Client: The target is L-rhamnose mutarotase from Phaeobacter sp. HF9A: MIQRVGRVIGIKPEGIARYKELHSKPWPEIIERLKERNIQNFSIFLREPENLLFSYWEYTGSDYEADFARNSEDQQSKEWWNITSSLQSPLDSKAKDDWWSPMEQVFFQE

The starting nanobody, numbered sequentially along its chain, is: QVQLVESGGGLVQAGGSLRLSCAASGSDSSIYLMGWYRQAPGKQRELVAAINLDGDTYYADSVKGRFTLSRDNAKNTVYLQMNSLKPEDTAVYYCNVPYGGLYWGQGTQVTVSS

Computed backbone of the complex, before any changes:
Amino acid sequence: MIQRVGRVIGIKPEGIARYKELHSKPWPEIIERLKERNIQNFSIFLREPENLLFSYWEYTGSDYEADFARNSEDQQSKEWWNITSSLQSPLDSKAKDDWWSPMEQVFFQE
Amino acid sequence: QVQLVESGGGLVQAGGSLRLSCAASGSDSSIYLMGWYRQAPGKQRELVAAINLDGDTYYADSVKGRFTLSRDNAKNTVYLQMNSLKPEDTAVYYCNVPYGGLYWGQGTQVTVSS
């Protein structure tokens, strides 16, 4: 069963140009890591002037926590996450339990 | 796999201080983003503070100016210095890696009495 995951986070205004540049030509190791974690159809949308990032992905694996608990990251993956996290601003939402705030899926049509 | 162990909790009077530690171990313990979360009984877990490899930090508004996060990359340990504690800071504190999908540990209890 495919799990569809939507999340939202803020982005620093001064980081928007860098964020777009990074994602216009993502590093091959990042793409491979997504495949290894059983992630497909990963999209990130930027909303200005509110400076919000909305992400959507599909998880096709059977054990989400095990797939994401792996920490044998290559050096480029570690640097990628370090750069992107420095550009992001977690929302001050009282309901969130992670860096990106989860969103409830309220509609899906194949 | 990475294992995270929280320590340093306890009982303190309002206005007091505690220092929490989150030690990471495992086959590859280089963690690029580490966060402290807290959960009071009957409440949702919330991100309190996070720090990346460069030392850039995030703090929830409820703790800004009172909590300070730091990391020692050589020891793979993140510290949360909690000052000017309030009864509303009472919770079990957990460390985790955002997007890492690590299992939540037992946490460390912080209790602030008025």
């Amino acid at each position: 069963m495919i799990q569809r995951v939507g999340r939202v986070i803020g982005i620093k205004p001064e980081g928007i140009a860098r964020y777009k540049e990074l994602h216009s030509k993502p590093w091959p190791e990042i793409i491979e890591r997504l495949k290894e974690r059983n992630i497909q159809n990963f999209s990130i949308f930027l909303r200005e002037p509110e400076n919000l990032l909305f992400s959507y992905w599909e998880y096709t694996g059977s054990d989400y926590e095990a797939d994401f608990a792996r920490n044998s990251e290559d050096q480029q993956s570690k640097e990628w996450w370090n750069i992107t996290s420095s550009l992001q601003s977690p929302l001050d939402s009282k309901a969130k339990d992670d860096w990106w705030s989860p969103m409830e899926q309220v509609f899906f049509q194949e | 796999q990475v294992q995270l162990v929280e320590s340093g909790g306890g009982l303190v009077q309002a206005g007091g201080s505690l220092r929490l530690s989150c030690a990471a171990s495992g086959s590859d313990s280089s963690i690029y983003l580490m966060g402290w979360y807290r959960q009071a009984p009957g409440k949702q877990r919330e991100l309190v503070a996070a720090i990346n490899l460069d030392g850039d930090t995030y703090y929830a508004d409820s703790v800004k100016g009172r909590f300070t996060l730091s990391r020692d990359n050589a020891k793979n340990t993140v510290y949360l210095q909690m000052n000017s504690l309030k009864p509303e800071d009472t919770a079990v504190y957990y460390c985790n890696v955002p997007y890492g999908g690590l299992y939540w540990g037992q946490g460390t209890q912080v209790t602030v009495s008025s």

Consultant: All structures and binding changes here are computed predictions, not laboratory measurements.

Client: Binder Y32 in CDR1 rests against target E73, K78 and W81, and Y58 in CDR2 against target P90 and W99. Does Y32L with Y58T damage the interface?

Consultant: Yes, predicted binding suffers, and the variant has no reliable pose. Losing aromatic surface may be responsible, though either substitution could be the cause.

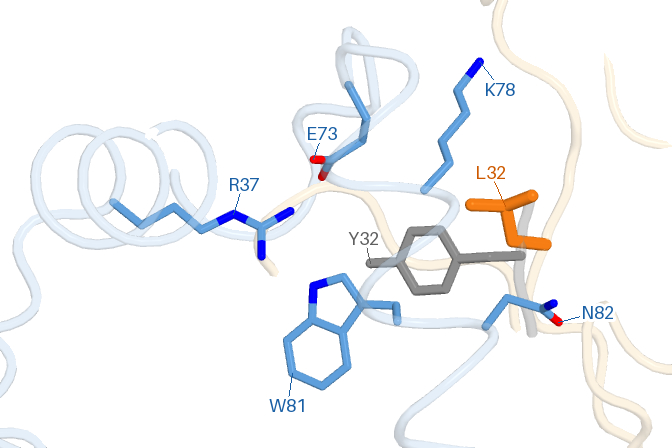
Y32L overlaid on the parent pose near target E73, K78 and W81, with the old side chain gray, the new one orange and target residues blue. Dashes in these pictures mark polar contacts in a single prediction; the text goes by what most predictions agree on, which may be fewer bonds.

Client: Binder D54 in CDR2 hydrogen-bonds to target N82 through backbone and side chain, and P98 in CDR3 lies against target W99. Which direction does binding move with D54Q and P98S?

Consultant: Downward, in the prediction. The placement is too uncertain to read contacts. Glutamine may be too long, or CDR3 may miss proline's rigidity.

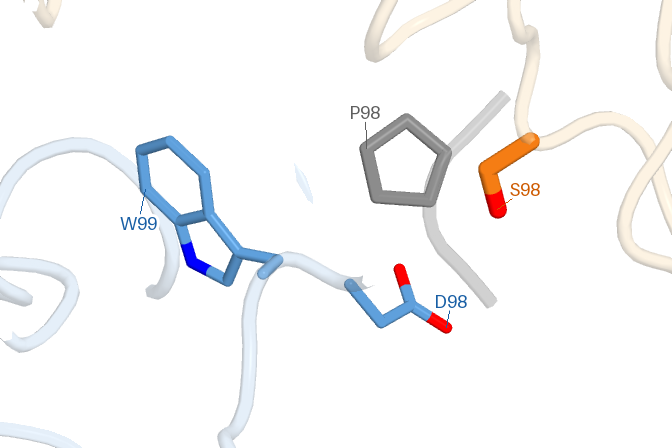
P98S overlaid on the parent pose beside target D98 and W99.

Client: What is the net effect of D54S alone, at that same contact with target N82?

Consultant: A predicted net gain, so this becomes the parent sequence. Serine keeps the hydrogen bonding to N82, while binder L47 gains contact with target D98 and binder Y99 loses contact with target W99. These shifts don't clearly explain the gain; a small, neutral side chain may simply fit more easily.

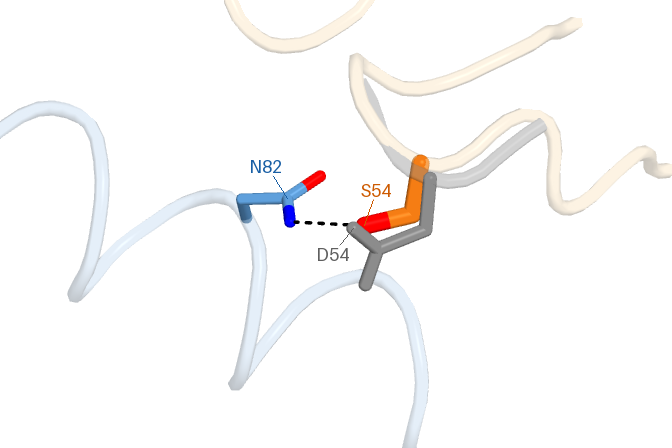
D54S beside target N82.

Client: In CDR2, D56 grazes target S86, and Y58 lies against target P90 and W99. Is D56N with Y58W an improvement over the parent sequence?

Consultant: Yes, a predicted improvement, and both are carried forward. Binder W58 keeps the packing and adds a hydrogen bond to the backbone of target P90, while N56 still only grazes S86. Binder N52 also gains a hydrogen bond to target S86, and Y99 reaches target R7. Tryptophan's broad ring and NH donor plausibly suit this patch, but the credit can't be divided.

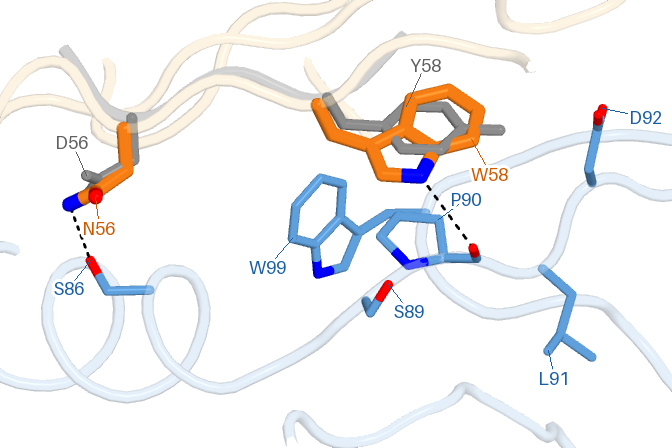
Y58W and D56N near target S86, P90 and W99.

Client: S30 in CDR1 sits against target K78. Is the S30I variant a tighter or a looser binder?

Consultant: Neither; predicted affinity about matches the parent sequence, which stays. Isoleucine hardly reaches K78, and binder Y99 trades target R7 for W81. The K78 contact seems to contribute little.

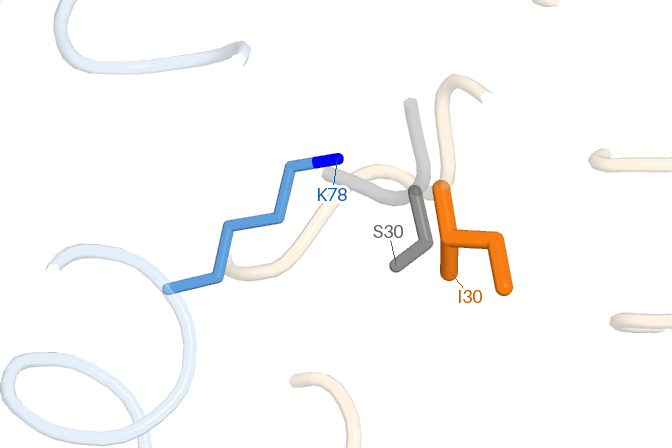
S30I beside target K78.

Client: L53 in CDR2 touches target N82 and hydrogen-bonds to it through the backbone, while W58 engages target P90 and W99. Does L53I with W58D harm the interface?

Consultant: Yes, predicted binding suffers badly, with no dependable pose. A small, charged aspartate is probably a poor partner for proline and tryptophan rings, although the isoleucine may contribute.

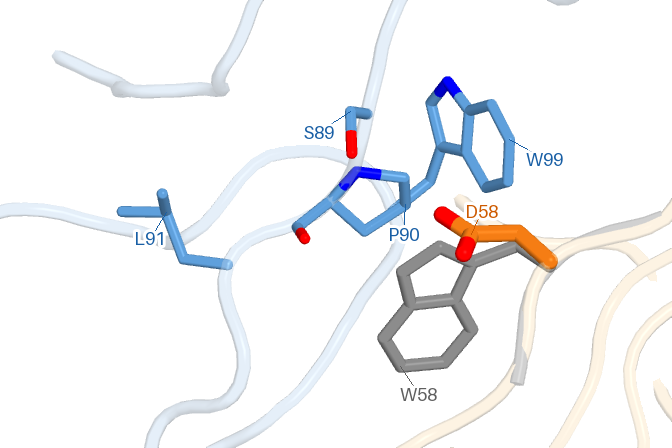
W58D overlaid on the parent pose near target P90 and W99.

Client: In CDR1, S30 touches target K78 and L33 touches target W99. Which way does binding move with S30N and L33V?

Consultant: Downward, as modelled. Binder N30 only brushes K78, and V33 loses W99 and merely skims target S85, although binder Y99 gains target W81. Since position 30 tolerates isoleucine, valine's shorter reach is the likelier cause.

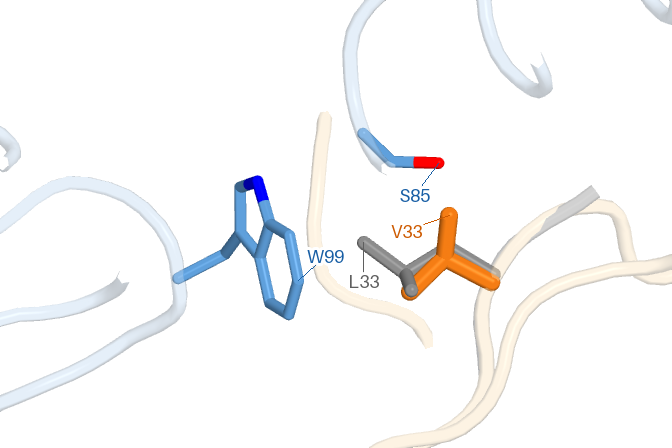
L33V near target S85 and W99.

Client: Binder P98 lies against target W99. What is the net effect of P98F?

Consultant: A large predicted loss, and no trustworthy placement emerges. This substitution comes alone, so position 98 matters. Phenylalanine may crowd the site, or the loop may depend on proline's constrained backbone.

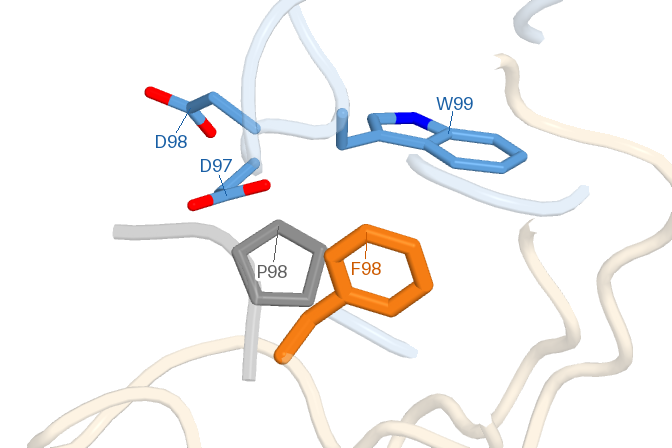
P98F near target D97, D98 and W99.

Client: In CDR3, Y99 touches target R7 and W100 and hydrogen-bonds to the latter's backbone, while G100 skims target F68 and A69. Does Y99D with G100A improve on the parent sequence?

Consultant: Yes, predicted binding improves, and the pair joins the parent sequence. Binder D99 forms a salt bridge with target R7, keeps the bond to W100, and hydrogen-bonds through its own backbone to target D98, despite their like charges. Binder A100 makes the same light contacts as glycine. Charge pairing is a plausible reason, but alanine could also steady the loop.

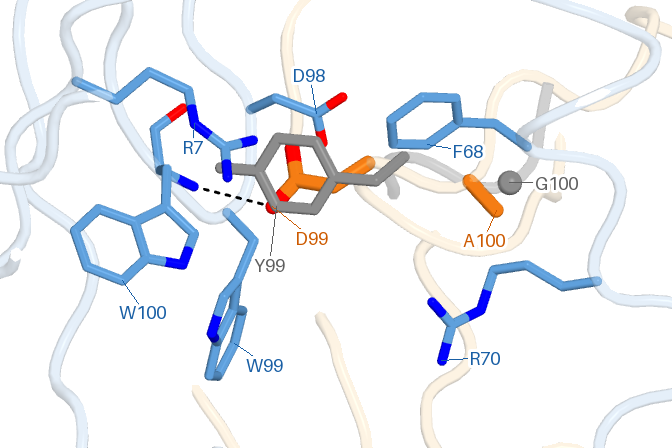
Y99D and G100A near target R7, F68, D98 and W100.

Client: Binder S54 hydrogen-bonds to target N82 through backbone and side chain. Is S54N tighter or looser?

Consultant: Looser, by prediction. Asparagine still bonds to N82, but the bond from the binder's backbone disappears. The larger side chain may nudge the loop out of position.

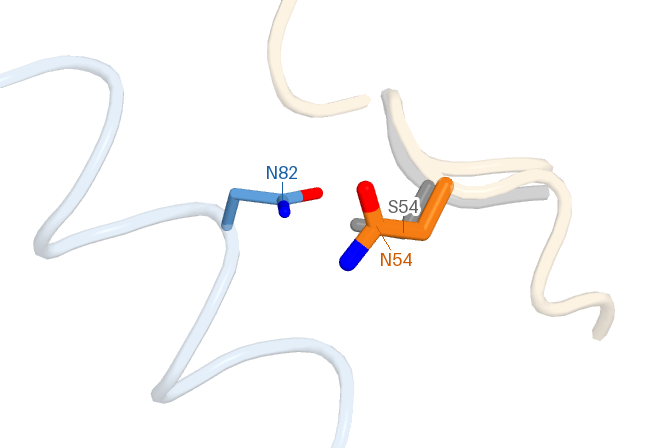
S54N beside target N82.

Client: Binder L33 contacts target W99, and Y103 in CDR3 hydrogen-bonds to target E65. Does L33F with Y103S damage the interface?

Consultant: No, predicted binding holds about level, and the parent sequence stays. Binder F33 touches target S85 as well as W99, while S103 makes no lasting contact. Binder Y32 gains target K78, and D99 gains contacts with target D98 and W99. Either both substitutions are tolerated or their effects cancel.

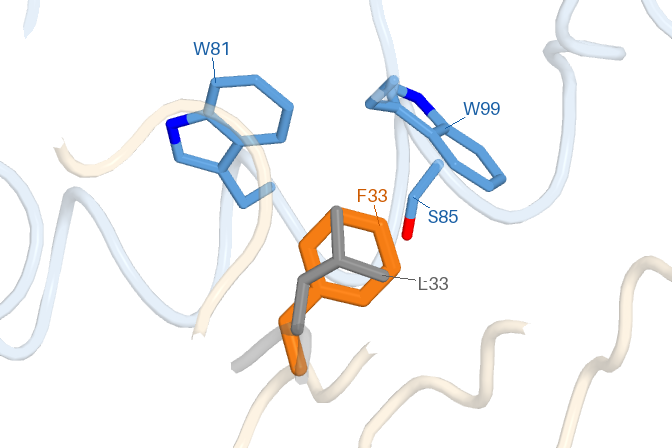
L33F near target W81, S85 and W99.

Client: Starting again from L33 against target W99 and Y103 bonded to target E65, where does binding go with L33S and Y103A?

Consultant: Sharply downward in the prediction, with no convincing pose. The previous step also gives up the tyrosine, so suspicion falls on position 33, where serine offers W99 little hydrophobic surface.

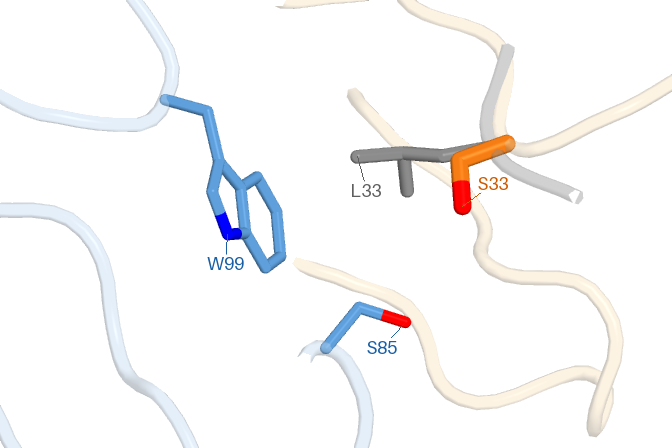
L33S overlaid on the parent pose near target S85 and W99.

Client: What is the net effect of S54D, which restores the starting residue where serine bonds to target N82?

Consultant: A predicted net loss. As with asparagine, the side chain bonds to N82 but the backbone bond is lost. Aspartate makes that backbone bond in the starting design and still trails serine, so the bond isn't the whole explanation. Small size seems the common thread.

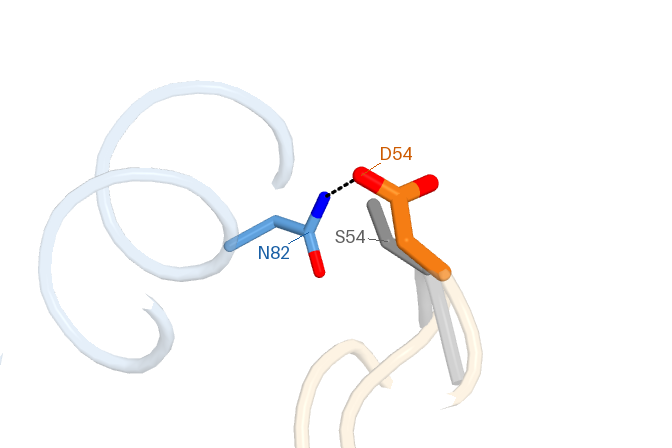
S54D beside target N82.

Client: Binder W58 covers target P90 and W99 and bonds to P90's backbone, while P98 now only brushes target D98 and W99. Is W58L with P98N an improvement?

Consultant: No, it is predicted to be far worse, and the pose is unresolved. Leucine lacks the ring and its hydrogen-bond donor, and asparagine lacks proline's rigidity. Either loss could be enough.

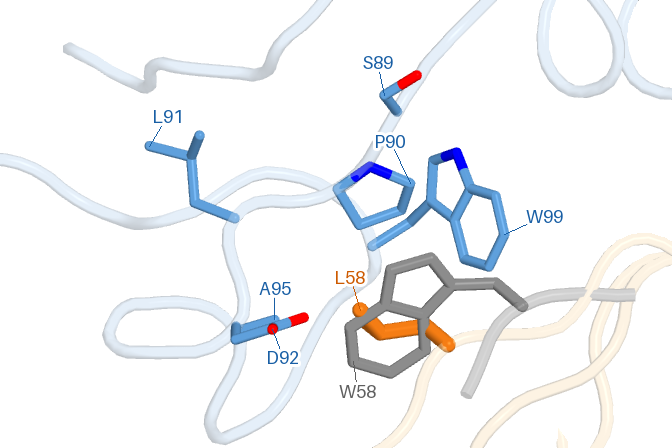
W58L near target P90, L91 and W99.

Client: Binder N56 touches target S86, while D99 pairs with target R7 and bonds to target D98 and W100. Is N56Y with D99W tighter or looser?

Consultant: Looser, as computed. Binder Y56 still touches S86, but the new tryptophan lies against target W57 and W81, giving up the salt bridge and hydrogen bonds. Those polar contacts may be worth more than aromatic packing, though N56Y could share the blame.

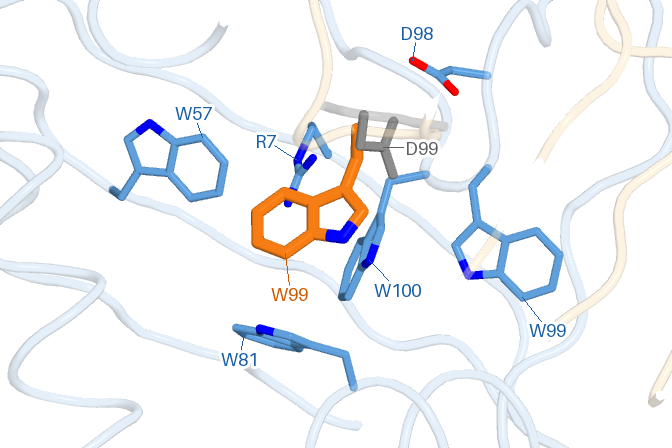
D99W near target R7, W57, W81 and W100.

Client: Does Y103L alone, replacing the tyrosine bonded to target E65, hurt the interface?

Consultant: No, binding is expected to hold, and the parent sequence is kept. Leucine finds no stable partner, while binder S30 picks up target E73. The E65 bond appears dispensable, which supports suspecting position 33 in the L33S and Y103A step.

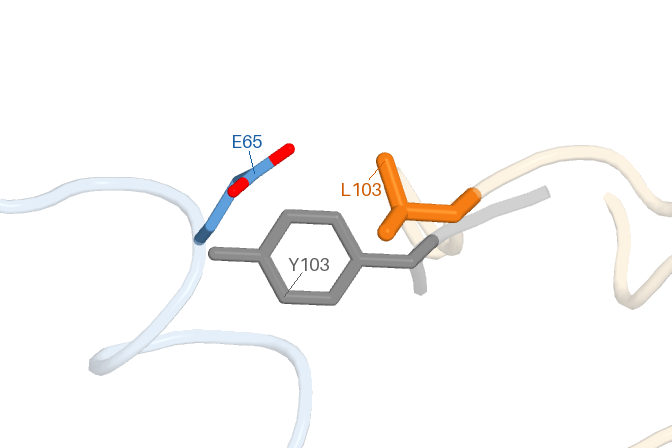
Y103L near target E65.

Client: D28 in CDR1 lightly touches target N71, S72, E73 and K78, and N52 in CDR2 hydrogen-bonds to target N82, S85 and S86. Which direction does binding move with D28H and N52Q?

Consultant: Steeply downward in the model, and the pose shifts. Binder H28 has no persistent contact, while Q52 bonds only to the backbone of S85 and leans on S86. Binder L53 and S54 lose their hydrogen bonds to N82, although Y32 gains contact with K78 and N82. Glutamine's extra length probably displaces CDR2, but D28H isn't ruled out.

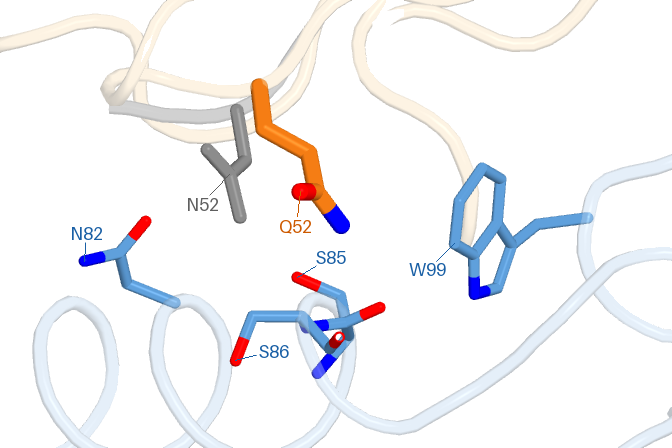
N52Q near target N82, S85 and S86.

Client: What is the net effect of N52Y alone, within that network with target N82, S85 and S86?

Consultant: A large predicted loss, with no credible pose. Tyrosine likely can't fit the space or reproduce the bonds made by asparagine's compact amide.

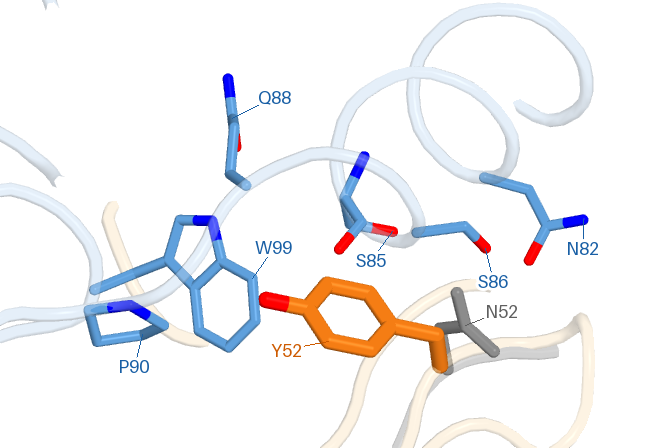
N52Y overlaid on the parent pose near target N82, S85 and S86.

Client: Which design is best overall?

Consultant: The one carrying D54S, D56N, Y58W, Y99D and G100A. Its predicted binding is far better than the start's, though the modelled interface is only moderately confident. Its sequence is: QVQLVESGGGLVQAGGSLRLSCAASGSDSSIYLMGWYRQAPGKQRELVAAINLSGNTWYADSVKGRFTLSRDNAKNTVYLQMNSLKPEDTAVYYCNVPDAGLYWGQGTQVTVSS

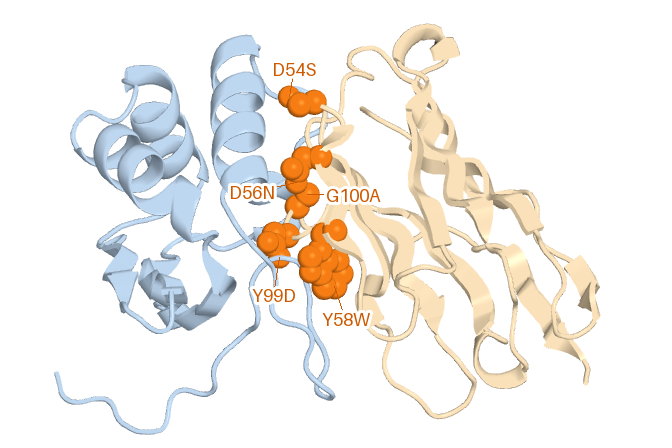
The final complex, with the target pale blue, the binder pale orange and side chains that differ from the start as orange spheres.

Client: What does this target want from a binder?

Consultant: The predictions favor compact polar side chains facing target N82, S85 and S86: asparagine at binder position 52 and serine at 54. Around target P90 and W99 they favor hydrophobic cover, with tryptophan at binder 58 and leucine or perhaps phenylalanine at 33. In CDR3 they favor proline at 98 and aspartate at 99, opposite target R7. The evidence for 33, 58 and 99 comes from paired substitutions, so it is less certain.

Framework residues Y37, Q44, L47 and D61 also contact the target between D92 and W99, but go untested. Binder positions 30 and 103 look tolerant. The predictions argue against enlarging 52 or 54, shrinking 33, removing the aromatic ring at 58, replacing proline 98, or trading aspartate 99 for bulk.